A long, greasy stretch of helix, bordered by charged and polar side chains, poses two problems at once: a binder must cover the hydrocarbon and still leave the polar groups with partners or water. The target here, a bacterial YbaB/EbfC family nucleoid-associated protein, presents such a surface to a 78-residue minibinder with two helices. Both the structures and the binding outcomes are a model's predictions, not measurements.

Target sequence: MTPDRRLDQIEPLIADVLQKVDRLVEGQGQILELSVRADQKADSIAKGMVELTLSTQRQYEDLKAGQEALMQYLREKLP

Starting binder: MSEEERKALKERARRQKDSIERLEAELAELLAEAEEIEPEADDDTKERAEMIKALIEEIMSILKKAYKIETLIEEFLS

Computed backbone of the complex, before any changes:
């Protein structure tokens, strides 16, 4: 199989992984929200978890924007 | 929060960690495949492989943080 065809096989698998990551990020936010709402005693720990979660969500949104730009660039380079 | 609700949230966090571990393994295989392709490819395909490797590495970075967060949630609920 040529290198181009091998990469063609990889791209949809990465897209599938990104869909699963999207669900993970949403689920993690929900678990955190429910956990913090139910227990107000550990404010400093909860604050740290929220800050880390928000940072991770920003990184993920940047990744999605970059992935779209990368795929557009590759399509244009290989018409 | 009831003990049952606490236990269920801990189980959800644990299942998320299991999912992350599986995704990390899949990404490691894809990364290795892209690394094998790159030296054999022409310049345009090499650039494509480099970009795919960078994307995979960035996803793995996100998963590492997500794994840490799930671990912290489990500890918080303990």
């Amino acid at each position: 199989m040529t290198p181009d065809r091998r990469l063609d096989q990889i791209e949809p698998l990465i897209a599938d992984v990104l869909q699963k990551v999207d669900r993970l990020v949403e689920g993690q936010g929900q678990i955190l929200e429910l956990s913090v709402r139910a227990d107000q005693k550990a404010d400093s720990i909860a604050k740290g978890m929220v800050e880390l979660t928000l940072s991770t969500q920003r990184q993920y949104e940047d990744l999605k924007a970059g992935q779209e730009a990368l795929m557009q660039y590759l399509r244009e380079k290989l018409p | 929060m009831s003990e049952e609700e606490r236990k269920a949230l801990k189980e959800r966090a644990r299942r998320q960690k299991d999912s992350i571990e599986r995704l990390e393994a899949e990404l490691a295989e894809l990364l290795a495949e892209a690394e094998e392709i790159e030296p054999e490819a022409d310049d345009d395909t090499k650039e494509r492989a480099e970009m795919i490797k960078a994307l995979i590495e960035e996803i793995m970075s996100i998963l590492k943080k997500a794994y840490k967060i799930e671990t912290l949630i489990e500890e918080f609920l303990s």

Replacements are always in the binder, and three-letter names denote target residues unless marked otherwise. Each variant is built on and compared with the working design, the best so far.

## Variant 1

Leucine 55 to proline changes a residue packed against Ile14, Leu63, Gln67 and Leu70, and glutamate 58 to serine changes one against Leu63. The predicted effect is unfavorable for binding, so the starting design stays. Both new residues only graze the target, and proline probably also disturbs the binder's second helix.

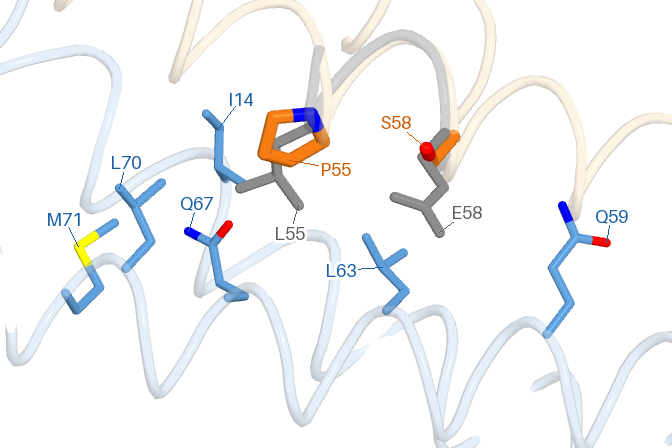
Leucine 55 to proline and glutamate 58 to serine near Ile14, Leu63 and Leu70, with old side chains gray, new ones orange and target residues blue. Each close-up shows one of several predicted models, with close polar atoms joined by dashes; the text goes by what most predictions agree on, which may be fewer bonds.

## Variant 2

This variant combines threonine 45 to serine, isoleucine 62 to lysine and phenylalanine 76 to lysine. The threonine hydrogen-bonds to Asp4, the isoleucine meets Tyr60 and Leu63, and the phenylalanine covers a patch including Val36 and Met49. With these replacements, predicted affinity falls sharply, and none is kept. No reliable complex emerges, so contacts cannot explain the loss.

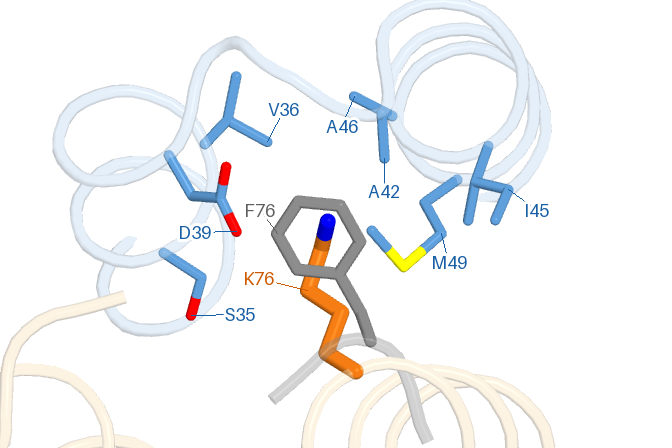
Phenylalanine 76 to lysine, laid onto the earlier pose near Ser35, Asp39 and Met49.

## Variant 3

Leucine 27 to valine, leucine 30 to tyrosine and isoleucine 59 to glutamine alter the packing along Ile10, Leu13, Val17 and Leu18. Per the model, binding moves downward, and the variant is dropped. The tyrosine loses Ile10, while the glutamine gives up Leu18 and hydrogen-bonds to Gln67 and the Ile14 backbone. Those bonds may not repay the cost of burying an amide.

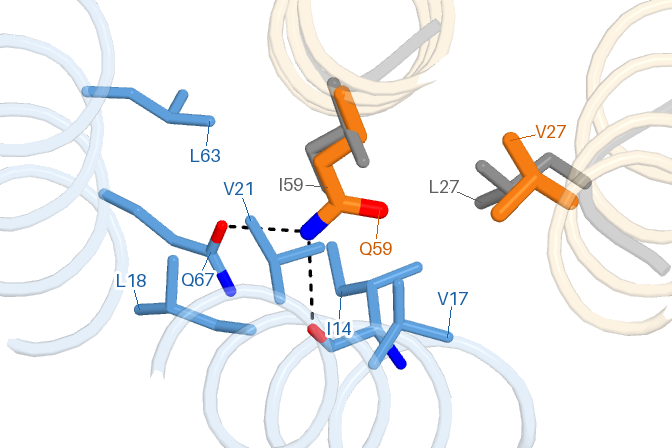
Isoleucine 59 to glutamine and leucine 27 to valine near Ile14, Val17 and Gln67.

## Variant 4

Alanine 13 to glycine, methionine 51 to isoleucine and isoleucine 59 to leucine come together. The alanine grazes Ile31, the methionine meets Leu70, Tyr73 and Leu74, and the isoleucine meets Leu18. We'd expect binding on par with the working design, which stays. The new leucine keeps Leu18 and adds Leu63, perhaps offsetting packing lost at position 51.

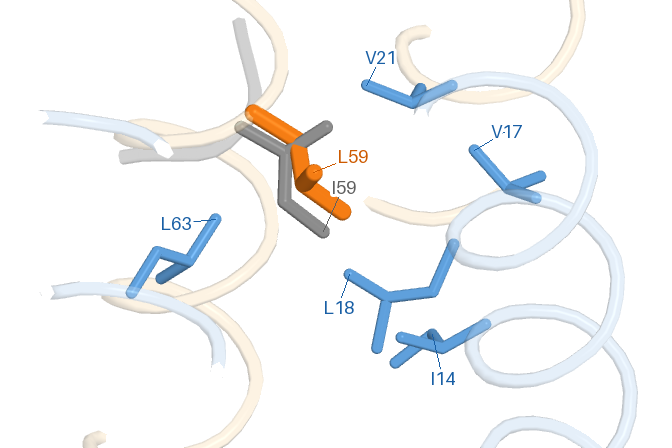
Isoleucine 59 to leucine near Leu18 and Leu63.

## Variant 5

Serine 19 to phenylalanine, arginine 48 to leucine and alanine 49 to glycine follow. The serine brushes Leu24, the alanine rests on Leu7, and the arginine forms salt bridges with Asp4, Asp8 and Glu11. This binder is predicted to fall far short of the working design and is discarded. Its placement is uncertain, but leaving the acidic cluster without a countercharge is a plausible contributor.

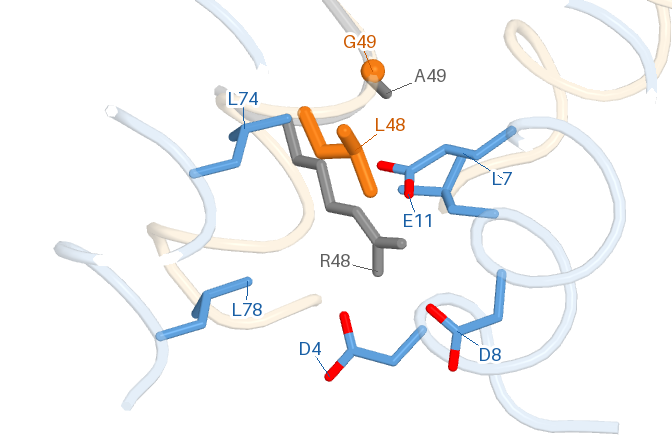
Arginine 48 to leucine and alanine 49 to glycine, laid onto the earlier pose near Asp4, Asp8 and Glu11.

## Variant 6

Threonine 45 to arginine changes a partner of Pro3 and Asp4, and leucine 63 to valine changes a binder residue that skims Val21 and Leu24. The computed effect is strongly unfavorable, and neither is retained. The model finds no convincing arrangement. Arginine may be too bulky here, or the smaller valine may loosen the binder's core.

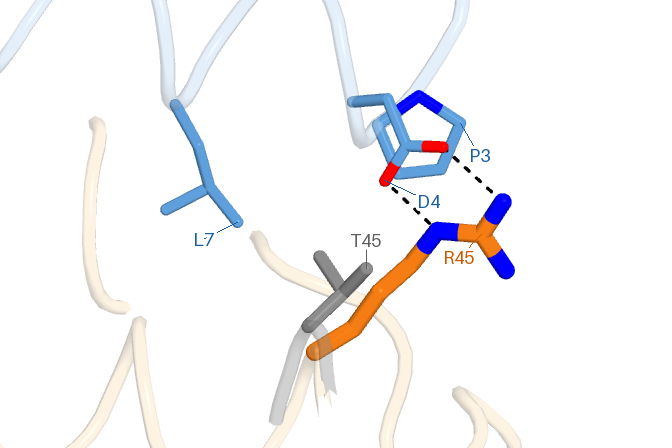
Threonine 45 to arginine near Pro3, Asp4 and Leu7.

## Variant 7

Isoleucine 62 to arginine alters packing against Gln59, Tyr60 and Leu63, and isoleucine 73 to phenylalanine alters it against Ile31 and Leu32. Given this pair, affinity is expected to increase, and the variant becomes the working design. The arginine hydrogen-bonds to Gln59, while the ring keeps its predecessor's partners and reaches Gln28 and Met49. Either the polar pairing or the fuller packing could account for the gain.

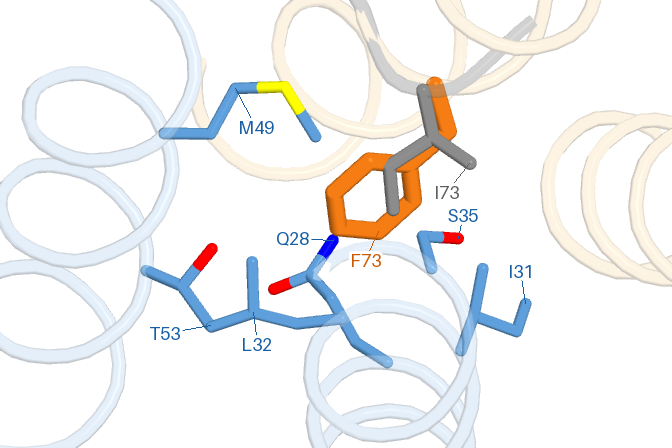
Isoleucine 73 to phenylalanine near Gln28, Ile31, Leu32 and Met49.

## Variant 8

Threonine 45 to serine trims a residue touching Pro3 and Asp4, and glutamate 58 to aspartate shortens one touching Leu63. Modelled binding moves steeply downward, so the working design stands. With no trustworthy pose, so large a loss from such modest changes remains unexplained.

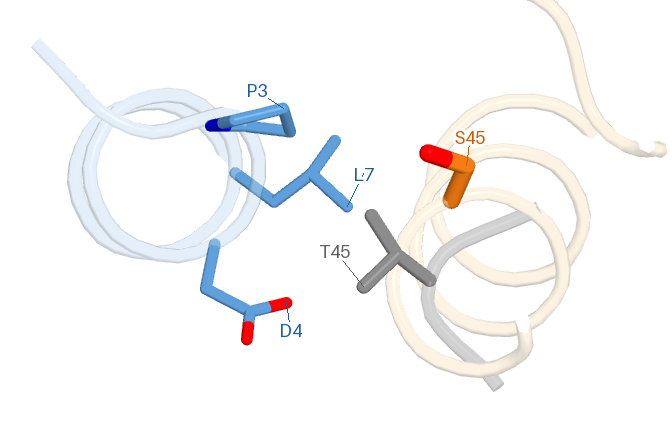
Threonine 45 to serine, laid onto the earlier pose near Pro3 and Asp4.

## Variant 9

Alanine 34 to valine joins isoleucine 69 to threonine and glutamate 70 to alanine. The original alanine grazes Ile10, the isoleucine meets Gln28, Leu52 and Thr56, and the glutamate hydrogen-bonds to Gln28. We'd expect stronger binding, and all three carry forward. The valine nestles against Leu7 and Ile10, and the binder's Gln16 now hydrogen-bonds to Gln28. These gains may outweigh the contacts surrendered at positions 69 and 70.

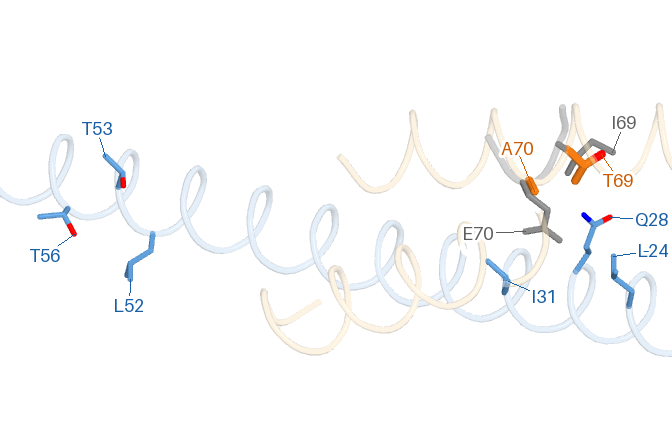
Isoleucine 69 to threonine and glutamate 70 to alanine near Gln28, Leu52 and Thr56.

## Variant 10

The replacements are serine 19 to threonine, glutamate 58 to aspartate and alanine 66 to leucine. The serine brushes Leu24, the glutamate now lacks a consistent partner, and the alanine's backbone hydrogen-bonds to Gln28. This binder outperforms the working design in predicted binding and takes its place. The leucine keeps the backbone bond and covers Leu24, Val25 and Gln28, while the threonine also settles on Leu24. Burying more hydrophobic surface is the likely benefit.

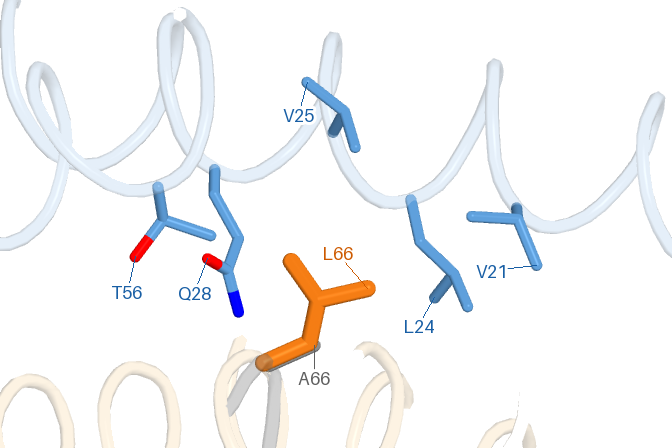
Alanine 66 to leucine near Leu24, Val25 and Gln28, with the old binder laid onto the new pose.

## Variant 11

Aspartate 58 to glutamine, leucine 66 to methionine and phenylalanine 73 to tyrosine alter a faint Leu63 contact and the packing around Gln28. The predicted effect is neutral, and none is adopted. The glutamine meets Leu63, the methionine adds Thr56, and the tyrosine loses Leu32 but hydrogen-bonds to Thr53 and the Gln28 backbone. Its bonds may merely replace those it would make with water.

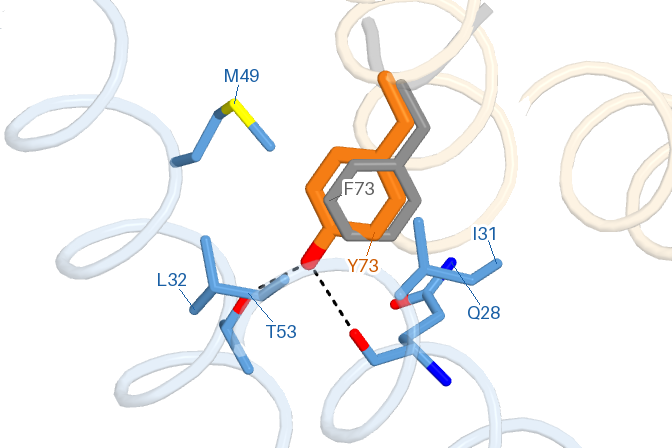
Phenylalanine 73 to tyrosine near Gln28, Leu32 and Thr53.

## Variant 12

Glutamine 16 to methionine accompanies leucine 23 to threonine and leucine 72 to tryptophan. The glutamine hydrogen-bonds to Gln28 and the Leu24 backbone, leucine 23 meets Val17 and Lys20, and leucine 72 skims Leu52. With these changes, affinity is predicted to decrease, so they are dropped. Methionine loses the hydrogen bonds and threonine loses Lys20, which the tryptophan's contact with Ile45 apparently cannot repay.

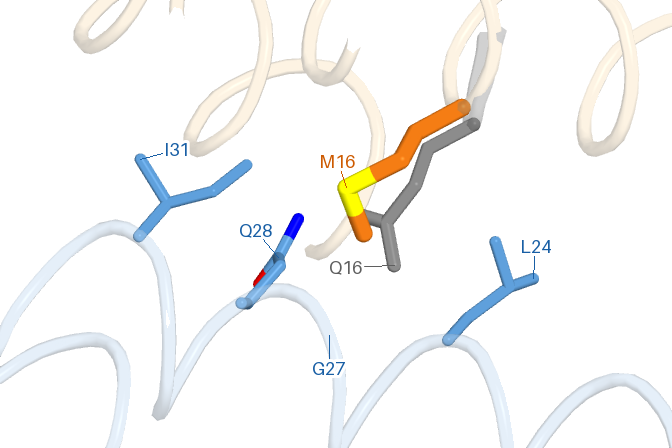
Glutamine 16 to methionine near Leu24, Gly27 and Gln28.

## Variant 13

Alanine 25 to valine changes a residue with no regular target partner, and leucine 77 to phenylalanine changes one grazing Ile31 and Ser35. Per the model, binding moves neither up nor down, and the working design stays. The ring packs more fully on both, but the binder's Glu36 loses its salt bridge to Arg6, possibly cancelling any gain.

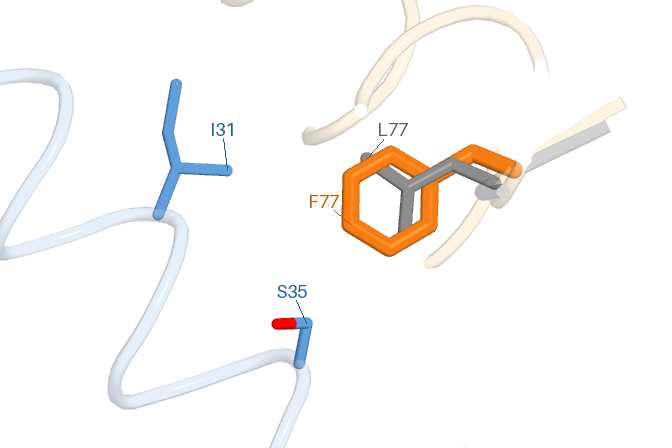
Leucine 77 to phenylalanine near Ile31 and Ser35.

## Variant 14

Threonine 45 to serine affects the hydrogen bond to Asp4, and isoleucine 52 to phenylalanine affects packing against Leu7 and Glu11. We'd expect comparable binding, and neither is kept. The serine loses the bond, while the ring adds Ile10, Ile14 and Leu74. Serine's tolerance here, unlike in variants 2 and 8, suggests that its effect depends on the surrounding sequence.

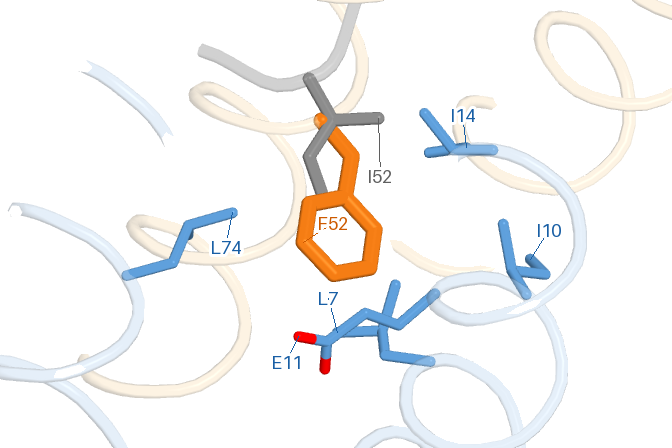
Isoleucine 52 to phenylalanine near Leu7, Ile10, Ile14 and Leu74.

## Variant 15

Glutamate 26 to isoleucine, glutamate 33 to aspartate and arginine 62 to lysine change residues that respectively skim Leu13 and Val17, meet Ile10, and now rest on Leu63. This binder is predicted to match the working design, which is retained. The isoleucine and aspartate hardly engage the target, and the lysine lies against Gln59, suggesting fairly permissive positions.

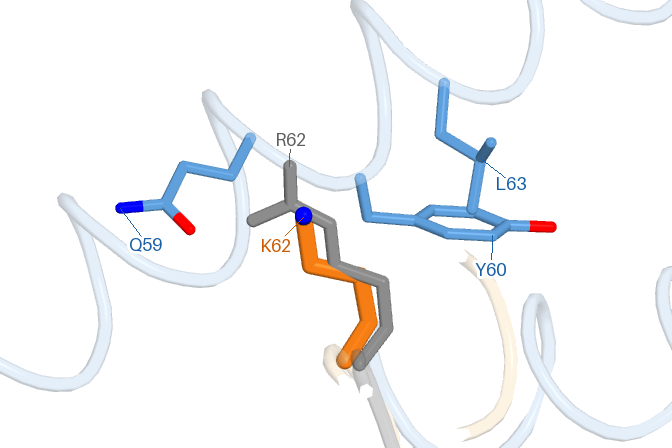
Arginine 62 to lysine near Gln59, Tyr60 and Leu63.

## Variant 16

Threonine 45 to serine and isoleucine 52 to phenylalanine, beside Asp4 and Leu7, return with phenylalanine 76 to lysine, which removes a ring from Ser35, Asp39 and Met49. The computed effect is neutral, so nothing carries forward. The serine and lysine make only glancing contacts, and the new ring's reach to Ile10 and Ile14 may compensate.

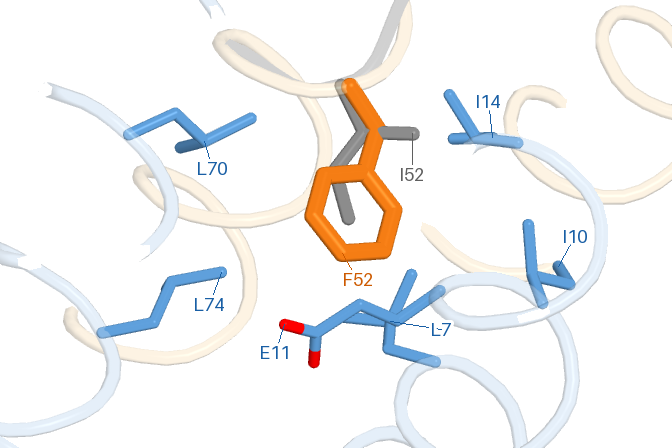
Isoleucine 52 to phenylalanine near Leu7, Ile10, Glu11 and Ile14.

## Variant 17

Methionine 60 to glutamine, with no lasting target contact, is paired with phenylalanine 76 to lysine, against Ser35, Asp39 and Met49. Here predicted affinity stays put, as does the working design. The lysine forms a salt bridge with Asp39, so charge pairing may substitute for aromatic packing.

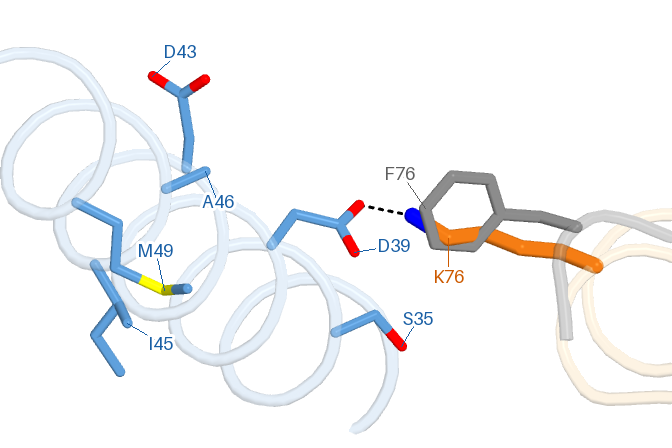
Phenylalanine 76 to lysine near Ser35, Asp39 and Met49.

## Variant 18

Arginine 12 to tyrosine, glutamine 16 to alanine and leucine 23 to alanine come together. The first two original residues supply hydrogen bonds to Gln30, Gln28 and the Leu24 backbone, and the leucine covers Val17 and Lys20. Modelled binding moves far downward, and the variant is rejected. No dependable structure results, but losing polar anchors and packing together is a plausible cause.

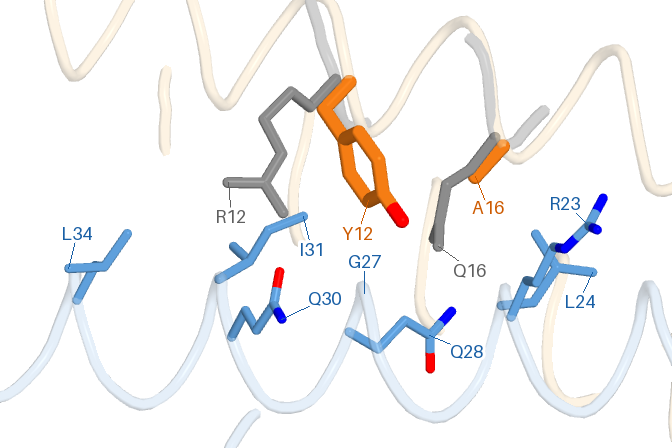
Arginine 12 to tyrosine and glutamine 16 to alanine near Leu24, Gln28 and Gln30.

## Variant 19

Leucine 23 to valine shortens a partner of Val17 and Lys20. Glutamate 26 to serine and leucine 72 to aspartate change residues brushing Leu13 and Leu52, respectively. We'd expect weaker binding, so the working design holds. The valine keeps both partners, leaving no clear explanation in the contacts, though aspartate's charge near Met49 or poorer helix formation may contribute.

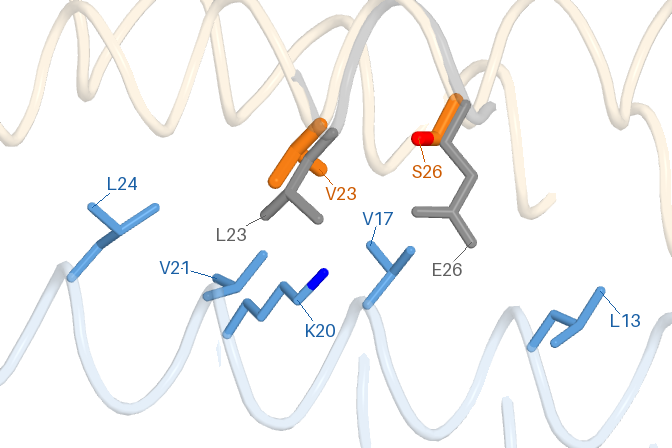
Leucine 23 to valine and glutamate 26 to serine near Leu13, Val17 and Lys20.

## What the predictions favor

The best design is variant 10, which includes the replacements from variants 7 and 9 and is predicted to bind far better than the start.

Final binder: MSEEERKALKERARRQKDTIERLEAELAELLAEVEEIEPEADDDTKERAEMIKALIEDIMSRLKKLYKTATLFEEFLS

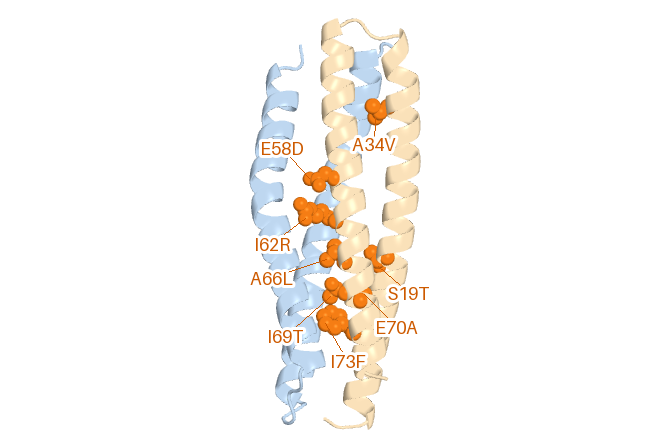
The final complex, with the target pale blue, the binder pale orange and side chains that differ from the start as orange spheres.

The predictions favor continuous hydrophobic cover of the target from Leu7 to Leu32, with binder positions 23, 27, 30, 52, 55 and 59 at its center. Each improvement includes a larger nonpolar side chain along this strip, namely the binder's Val34, Leu66 or Phe73, although none is tested alone.

They also favor keeping the binder's polar anchors: Arg48 at the acidic cluster, Gln16 at Gln28, Arg12 at Gln30 and, depending on context, Thr45 at Asp4. Binder positions 62 and 76 accept lysine in the improved design. The changes to avoid appear to be proline within a helix, polar residues in the greasy center, smaller side chains at position 23 and removal of those anchors.